# Design review of a minibinder against ribosomal protein bS16

The target is the bacterial small ribosomal subunit protein bS16.

Target sequence: MATKIRLARAGAKKKPFYQIIVADVRSRRDGRFIENVGTYDPNQNPAAVKFEEAKTLEWLGKGAQPTDTVKQILKKAGIWEKFVAKSV

Starting binder sequence: EPPLLSREEARRIFERMLRAPDKYAFLREFIRSLPPEDRRRLLRELPDVFEMFAEFVEEDPELAQYFEDPENYDEELDELYVFAHIYLEDLQ

All structures and outcomes here are computed predictions, untested by experiment.

Trial 1. Binder phenylalanine 83 goes to tyrosine and isoleucine 86 to arginine, both in helix 5. Phe83 rests on target Gln72, and Ile86 on target Tyr40, Ile73 and Lys76. The pair is predicted to be severely damaging. Both keep their neighbours, but Arg86 brings a positive charge near target Lys76, and salt bridges to target Arg9, Lys13 and Lys14 disappear. Charge in a largely hydrophobic site is the likely problem, although neither substitution is tested alone.

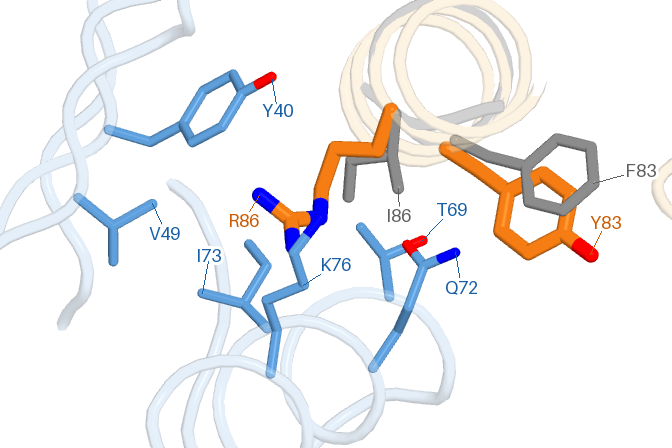
Isoleucine 86 to arginine and phenylalanine 83 to tyrosine, with old side chains gray, new ones orange, and target residues including Tyr40, Gln72, Ile73 and Lys76 blue. Here and below, any dashes link polar atoms that lie close in one sampled model; the discussion ignores those that don't recur across predictions.

Trial 2. Glutamate 71, a binder loop residue that grazes target Arg29, changes to aspartate. The design ranks about level, so the starting sequence remains the current lead. Asp71 has no lasting target contact, suggesting that the original touch contributes little.

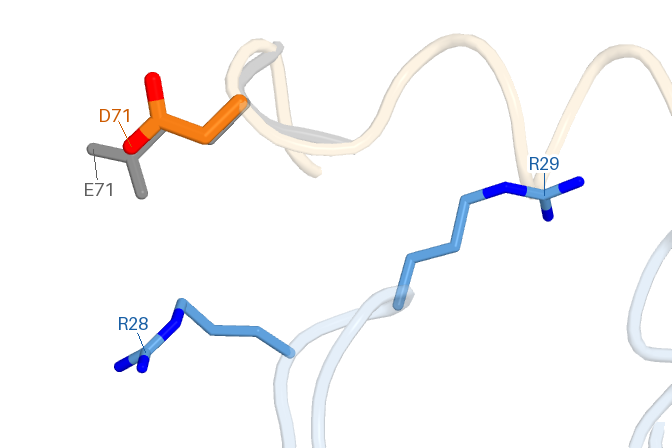
Glutamate 71 to aspartate, with target Arg28 and Arg29.

Trial 3. In binder helix 5, tyrosine 81 changes to arginine, replacing a ring that lies against target Pro16, Tyr18 and Pro42. This ranks lower. Arg81 keeps only Pro16 of those partners and approaches target Arg9, while binder His85 loses target Tyr40 and Pro42. Lost packing and charge repulsion probably both contribute.

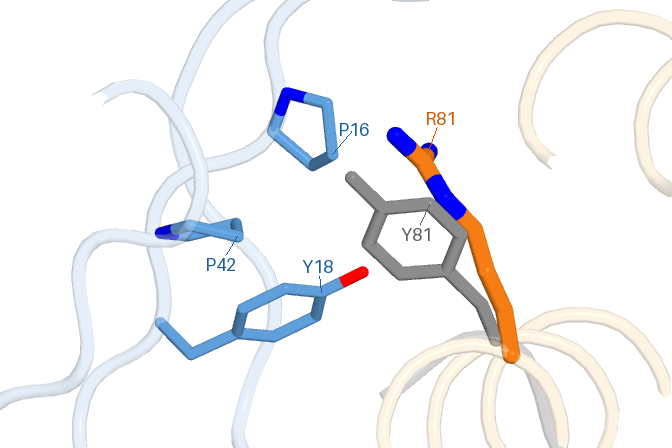
Tyrosine 81 to arginine, with target Pro16, Tyr18 and Pro42.

Trial 4. Asparagine 72, which leans on target Arg28 from a binder loop, changes to aspartate. The substitution is predicted to be tolerated but is not kept. Asp72 lies against target Arg29 instead and forms no salt bridge, which may explain why the added charge brings no gain.

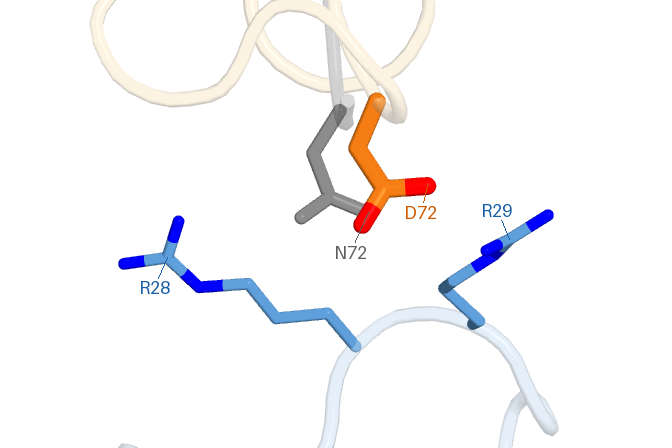
Asparagine 72 to aspartate, with target Arg28 and Arg29.

Trial 5. Binder aspartate 69 goes to alanine and glutamate 89 to arginine. Asp69, in a loop, pairs with target Arg28; Glu89, in helix 5, contacts target Pro46 and hydrogen-bonds to the Ala47 backbone. The result ranks lower. Ala69 loses the salt bridge, and Arg89 shifts to target Asn45 and the Gln44 backbone. Losing either acid could account for the drop.

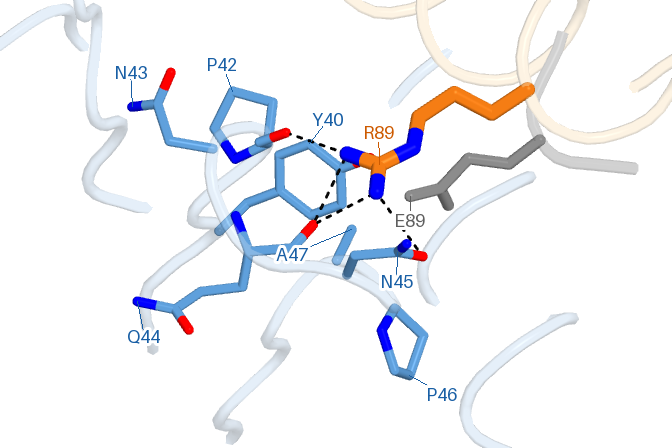
Glutamate 89 to arginine, with target Gln44, Asn45, Pro46 and Ala47.

Trial 6. Tyrosine 24 in binder helix 2, which just brushes target Thr69, changes to glutamine. This is predicted to be advantageous and becomes the current lead. Gln24 lightly touches target Asp68, Thr69 and Gln72, and binder Asp74 settles against target Arg29. A flexible amide may suit this polar edge, but such faint contacts do not clearly explain the gain.

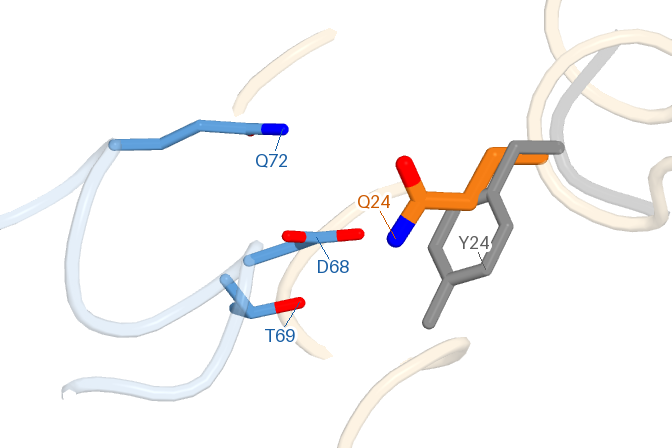
Tyrosine 24 to glutamine, with target Asp68, Thr69 and Gln72.

Trial 7. Binder tyrosine 81, spanning target Pro16, Tyr18 and Pro42, changes to isoleucine. The design ranks lower than the current lead. Ile81 hardly reaches target Tyr18, which also loses its hydrogen bond to binder Asp78. With these neighbours, the smaller side chain seems to leave the patch poorly covered.

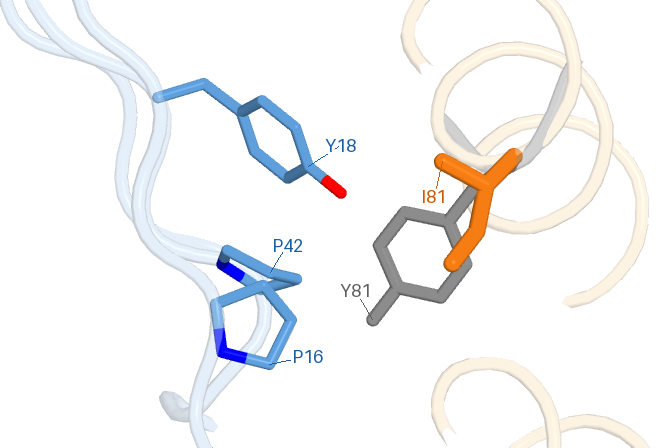
Tyrosine 81 to isoleucine, with target Pro16, Tyr18 and Pro42.

Trial 8. Binder helix 5 takes aspartate 74 to tyrosine, glutamate 75 to glutamine and glutamate 89 to valine. The first two form salt bridges with target Arg29 and Arg6 respectively, and Glu89 meets target Pro46 and Ala47. The combination is predicted to be damaging. Tyr74 and Gln75 still touch the arginines but cannot pair with their charge, and Val89 loses contact. Any of these lost polar interactions could be responsible.

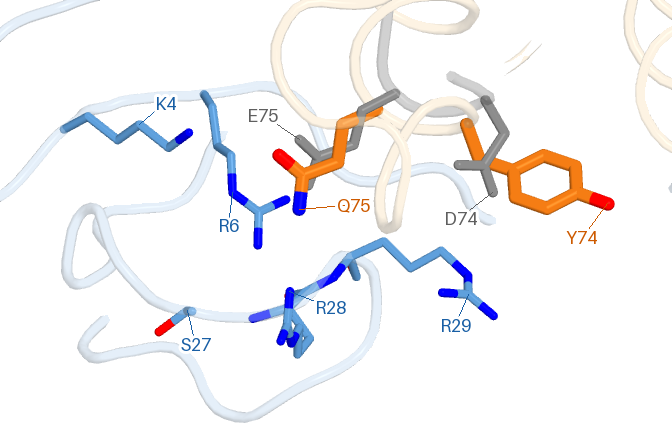
Glutamate 75 to glutamine and aspartate 74 to tyrosine, with target Lys4, Arg6 and Arg29.

Trial 9. Binder methionine 52 goes to leucine and tyrosine 81 to histidine. Met52, in helix 3, has no stable target partner; Tyr81 covers target Pro16, Tyr18 and Pro42. This variant ranks lower. Leu52 stays out of contact, His81 trades the packing for a hydrogen bond to target Tyr18, and binder Asp78 and His85 lose hydrogen bonds. The smaller polar ring is the likelier cause, though it is not isolated.

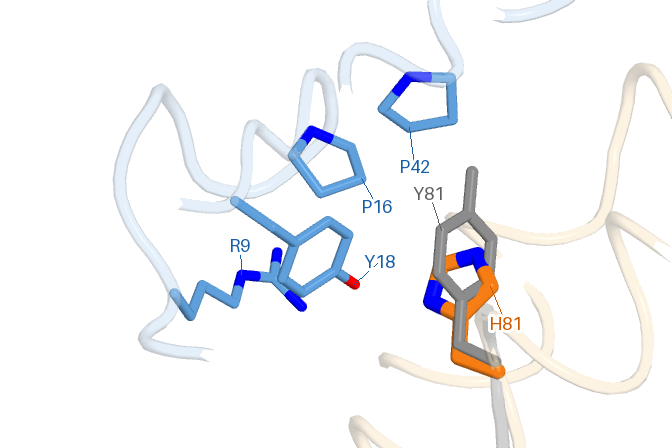
Tyrosine 81 to histidine, with target Arg9, Pro16, Tyr18 and Pro42.

Trial 10. The binder substitutions are glutamate 71 to lysine, aspartate 78 to glycine and phenylalanine 83 to leucine. In the current lead, Glu71 pairs with target Arg28, Asp78 in helix 5 engages target Arg9 and Tyr18, and Phe83 meets target Gln72. The design ranks far lower. All three replacements make only glancing contacts, and salt bridges to target Lys13 and Lys14 also vanish. Glycine may additionally destabilize the helix.

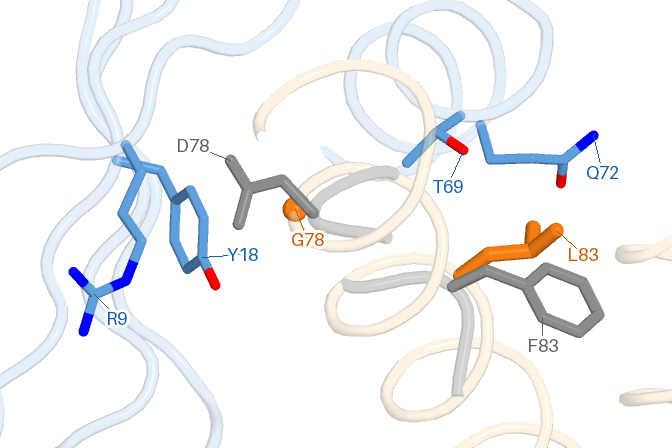
Aspartate 78 to glycine and phenylalanine 83 to leucine, with target Arg9, Tyr18, Thr69 and Gln72.

Trial 11. Binder alanine 20 goes to serine, proline 47 to asparagine and aspartate 90 to glutamate. Loop residue Ala20 has no regular target contact, Pro47 in helix 3 touches target Pro16, and Asp90 in helix 5 pairs with target Lys76. The set ranks higher, and all three are carried forward. Asn47 keeps Pro16 and hydrogen-bonds to target Arg9, Ser20 stays clear, and Glu90 only skims Lys76. Binder Glu51 moves its charge pairing from target Lys13 to Arg9 and Lys14 and bonds to the Lys14 backbone, while binder Asp78 releases Arg9. This rearranged network plausibly explains the gain, but no single substitution can be credited.

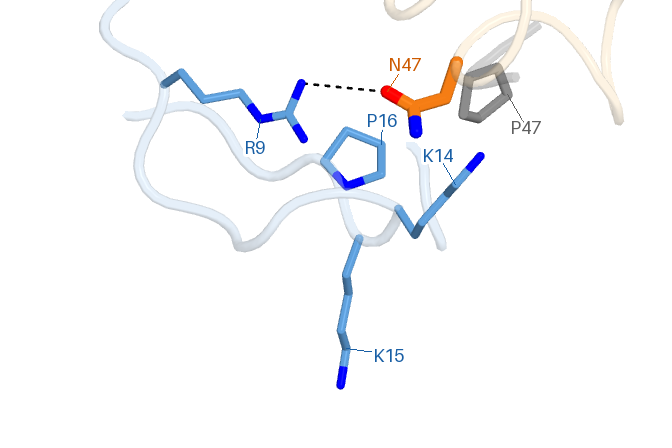
Proline 47 to asparagine, with target Arg9, Lys14 and Pro16.

Trial 12. Binder tyrosine 81, still against target Pro16, Tyr18 and Pro42, changes to phenylalanine. It is predicted to be tolerated, leaving the current lead in place. Phe81 keeps the same partners, so the hydroxyl appears dispensable.

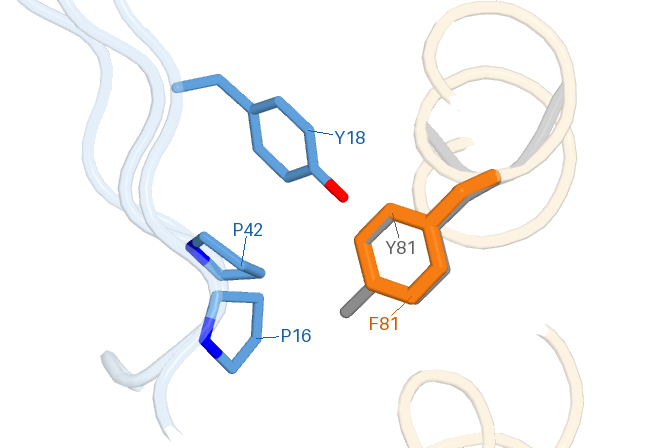
Tyrosine 81 to phenylalanine, with target Pro16, Tyr18 and Pro42.

Trial 13. Binder tyrosine 81 goes to isoleucine and histidine 85 to tyrosine. Tyr81 contacts target Pro16, Tyr18 and Pro42; His85, one helical turn along, hydrogen-bonds to target Tyr40 and touches Pro42. Predicted to be advantageous, the pair joins the current lead. Ile81 sits against target Tyr18, Tyr85 covers target Tyr40 and Pro42, and binder Asp78 gains a bond to the target Arg9 backbone. Since isoleucine alone ranks lower in trial 7, the larger ring at 85 may complement a smaller residue at 81, although the substitutions from trial 11 could also matter.

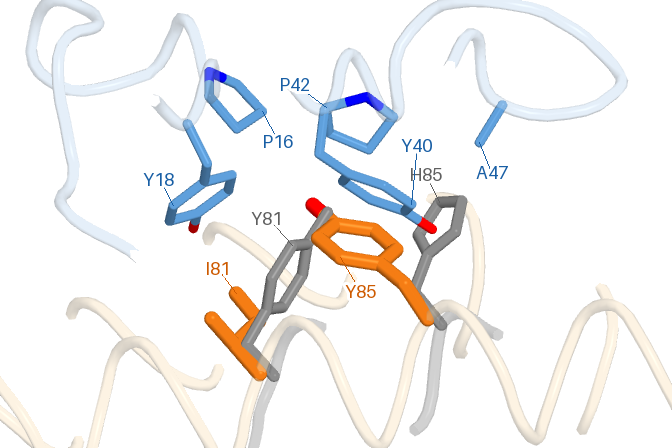
Histidine 85 to tyrosine and tyrosine 81 to isoleucine, with target Tyr18, Tyr40 and Pro42.

Trial 14. Binder aspartate 48 goes to tyrosine and tyrosine 85 to phenylalanine. Asp48, in helix 3, pairs with target Lys14, and Tyr85 lies on target Tyr40 and Pro42. Together they are predicted to be strongly damaging. Phe85 preserves the packing, whereas Tyr48 finds no partner and backbone bonds to target Lys14 and Arg9 are lost. The contacts point toward the missing salt bridge without excluding a role for the hydroxyl at 85.

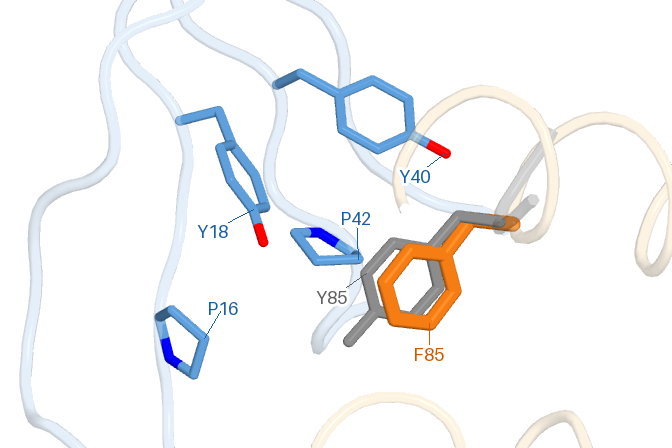
Tyrosine 85 to phenylalanine, with target Tyr40 and Pro42.

Trial 15. Binder asparagine 47 goes to glutamate and isoleucine 81 to tyrosine. Asn47 contacts target Arg9 and Pro16, and Ile81 target Tyr18. The outcome is a far lower rank. Glu47 gains a salt bridge to Arg9 and Tyr81 reaches Pro16, yet binder Tyr85 leaves target Tyr40, and the backbone bonds to target Lys14 and Arg9 break. Two tyrosines a turn apart may crowd each other, or Glu47 may disturb the network around Arg9.

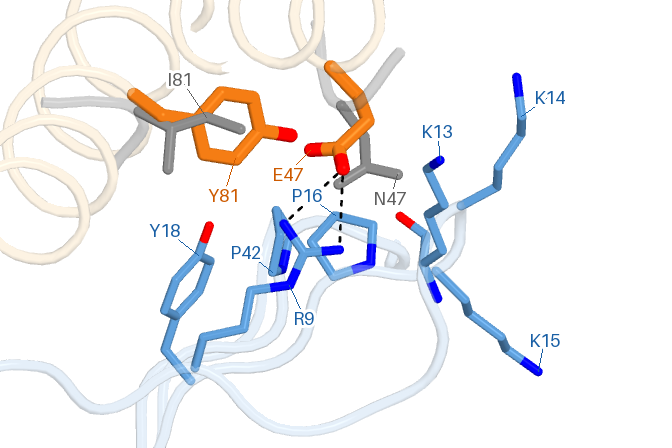
Asparagine 47 to glutamate and isoleucine 81 to tyrosine, with target Arg9, Pro16 and Tyr18.

Trial 16. The binder takes glutamate 51 to aspartate, aspartate 74 to tryptophan and glutamate 89 to valine. Glu51, in helix 3, engages target Arg9, Lys13 and Lys14; Asp74 pairs with target Arg29; Glu89 meets target Pro46 and Ala47. This ranks much lower. Asp51 retains only the Arg9 salt bridge, while Trp74 and Val89 make no sustained contact. Shorter reach at 51 and the two missing acids probably share the blame.

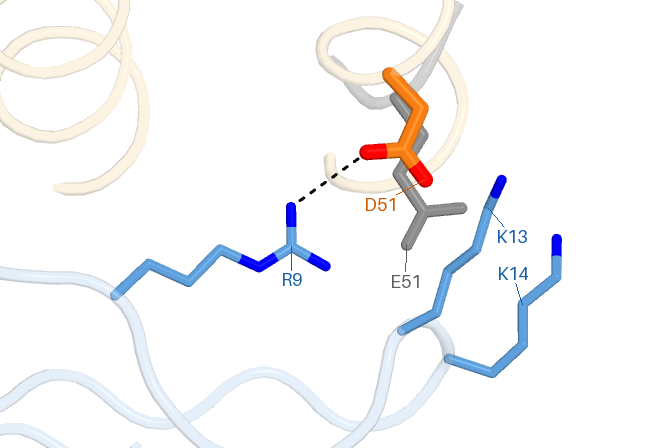
Glutamate 51 to aspartate, with target Arg9, Lys13 and Lys14.

Trial 17. Binder aspartate 48 goes to glutamate, glutamate 75 to phenylalanine and tyrosine 85 to histidine. Asp48 pairs with target Lys14, Glu75 with target Lys4 and Arg6, and Tyr85 covers target Tyr40 and Pro42. The set is predicted to be highly damaging. Glu48 and Phe75 both disengage, His85 replaces packing against Tyr40 with a hydrogen bond, and binder Asp74 loses target Arg29. Widespread loss of charge pairing is a likely explanation.

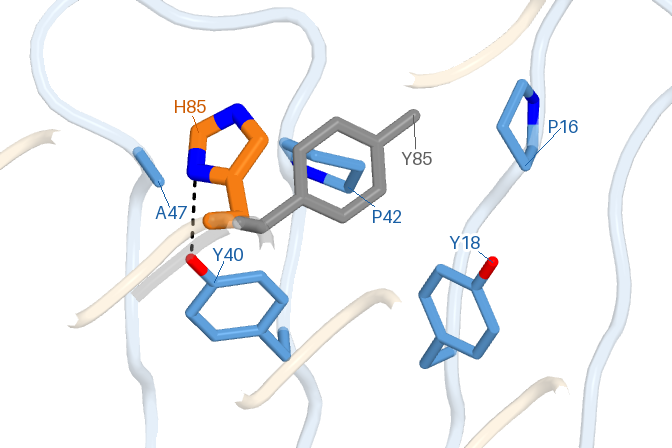
Tyrosine 85 to histidine, with target Tyr40 and Pro42.

Trial 18. The binder substitutions are asparagine 47 to glutamate, glutamate 75 to arginine and tyrosine 85 to histidine. Asn47 touches target Arg9 and Pro16; Glu75, target Lys4, Arg6 and Arg29; and Tyr85, target Tyr40 and Pro42. The design ranks lower. Glu47 pairs with Arg9 and His85 bonds to Tyr40, but the backbone bonds to target Lys14 and Arg9 go. Arg75 faces like charge at target Arg6, perhaps partly offset by new bonds to the backbone of target Ser27 and Arg28.

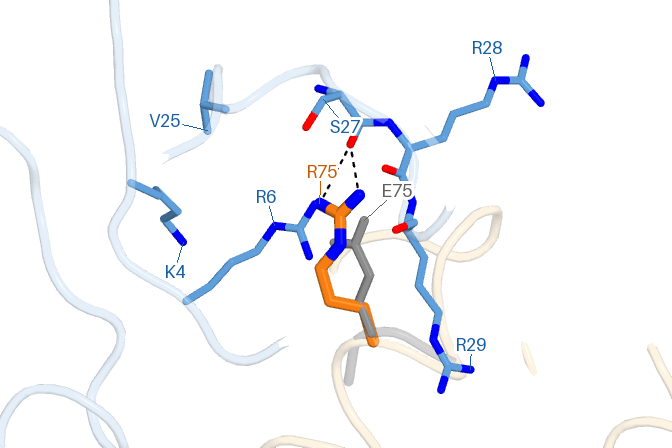
Glutamate 75 to arginine, with target Arg6, Ser27, Arg28 and Arg29.

Trial 19. Binder asparagine 47 goes to glutamate, tyrosine 85 to histidine and glutamate 89 to glutamine. Their target partners are, in turn, Arg9 and Pro16, Tyr40 and Pro42, and Pro46 and Ala47. The combination is predicted to be severely damaging. Glu47 pairs with Arg9, His85 bonds to Tyr40 and the Pro42 backbone, and Gln89 keeps Ala47 but loses Pro46. The backbone bonds to target Lys14 and Arg9 disappear, as in every variant carrying Glu47, so the extra acid may compete with binder Glu51 and Asp78. It is never tested alone, however.

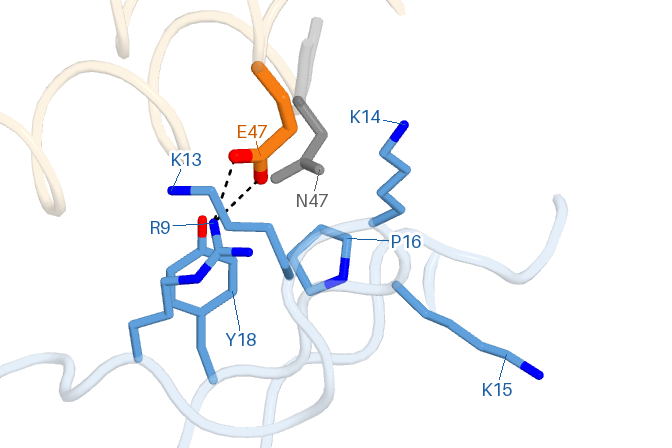
Asparagine 47 to glutamate, with target Arg9, Lys14 and Pro16.

The best design is that of trial 13, which ranks far higher than the start and has a confidently predicted interface. It carries alanine 20 to serine, tyrosine 24 to glutamine, proline 47 to asparagine, tyrosine 81 to isoleucine, histidine 85 to tyrosine and aspartate 90 to glutamate.

Final binder sequence: EPPLLSREEARRIFERMLRSPDKQAFLREFIRSLPPEDRRRLLRELNDVFEMFAEFVEEDPELAQYFEDPENYDEELDELIVFAYIYLEELQ

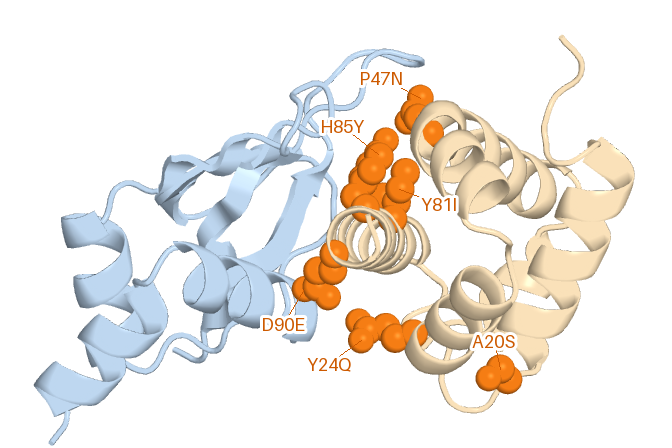
The final complex, with the target pale blue, the binder pale orange, and side chains that differ from the start as orange spheres.

The predictions favor a hydrophobic helix face surrounded by acids. On binder helix 5, Val82 lies against target Leu7, Tyr18, Tyr40 and Thr69, Phe83 against target Gln72, and Ile86 against target Tyr40, Ile73 and Lys76. Binder positions 81 and 85 appear best chosen together: tyrosine or phenylalanine at 81 suits His85, while Ile81 with Tyr85 ranks highest.

Around that face, the favored design pairs binder Asp48, Glu51 and Glu55 with the target loop bearing Arg9, Lys13 and Lys14, and binder Asp74 and Glu75 with target Lys4, Arg6 and Arg29. Binder Glu51, Asp78, Glu79 and Glu89 also hydrogen-bond to the target backbone at Lys14, Arg9, Leu7 and Ala47 respectively. Neutral amides are favored at binder positions 24 and 47, and loop positions 71 and 72 tolerate aspartate.

The predictions disfavor arginine on the hydrophobic face, removing or resizing the acids at binder positions 48, 51, 74, 75, 78 and 89, and adding glutamate at 47, though most of this evidence comes from combined substitutions. A new salt bridge is not expected to improve binding if it costs existing packing and backbone hydrogen bonds.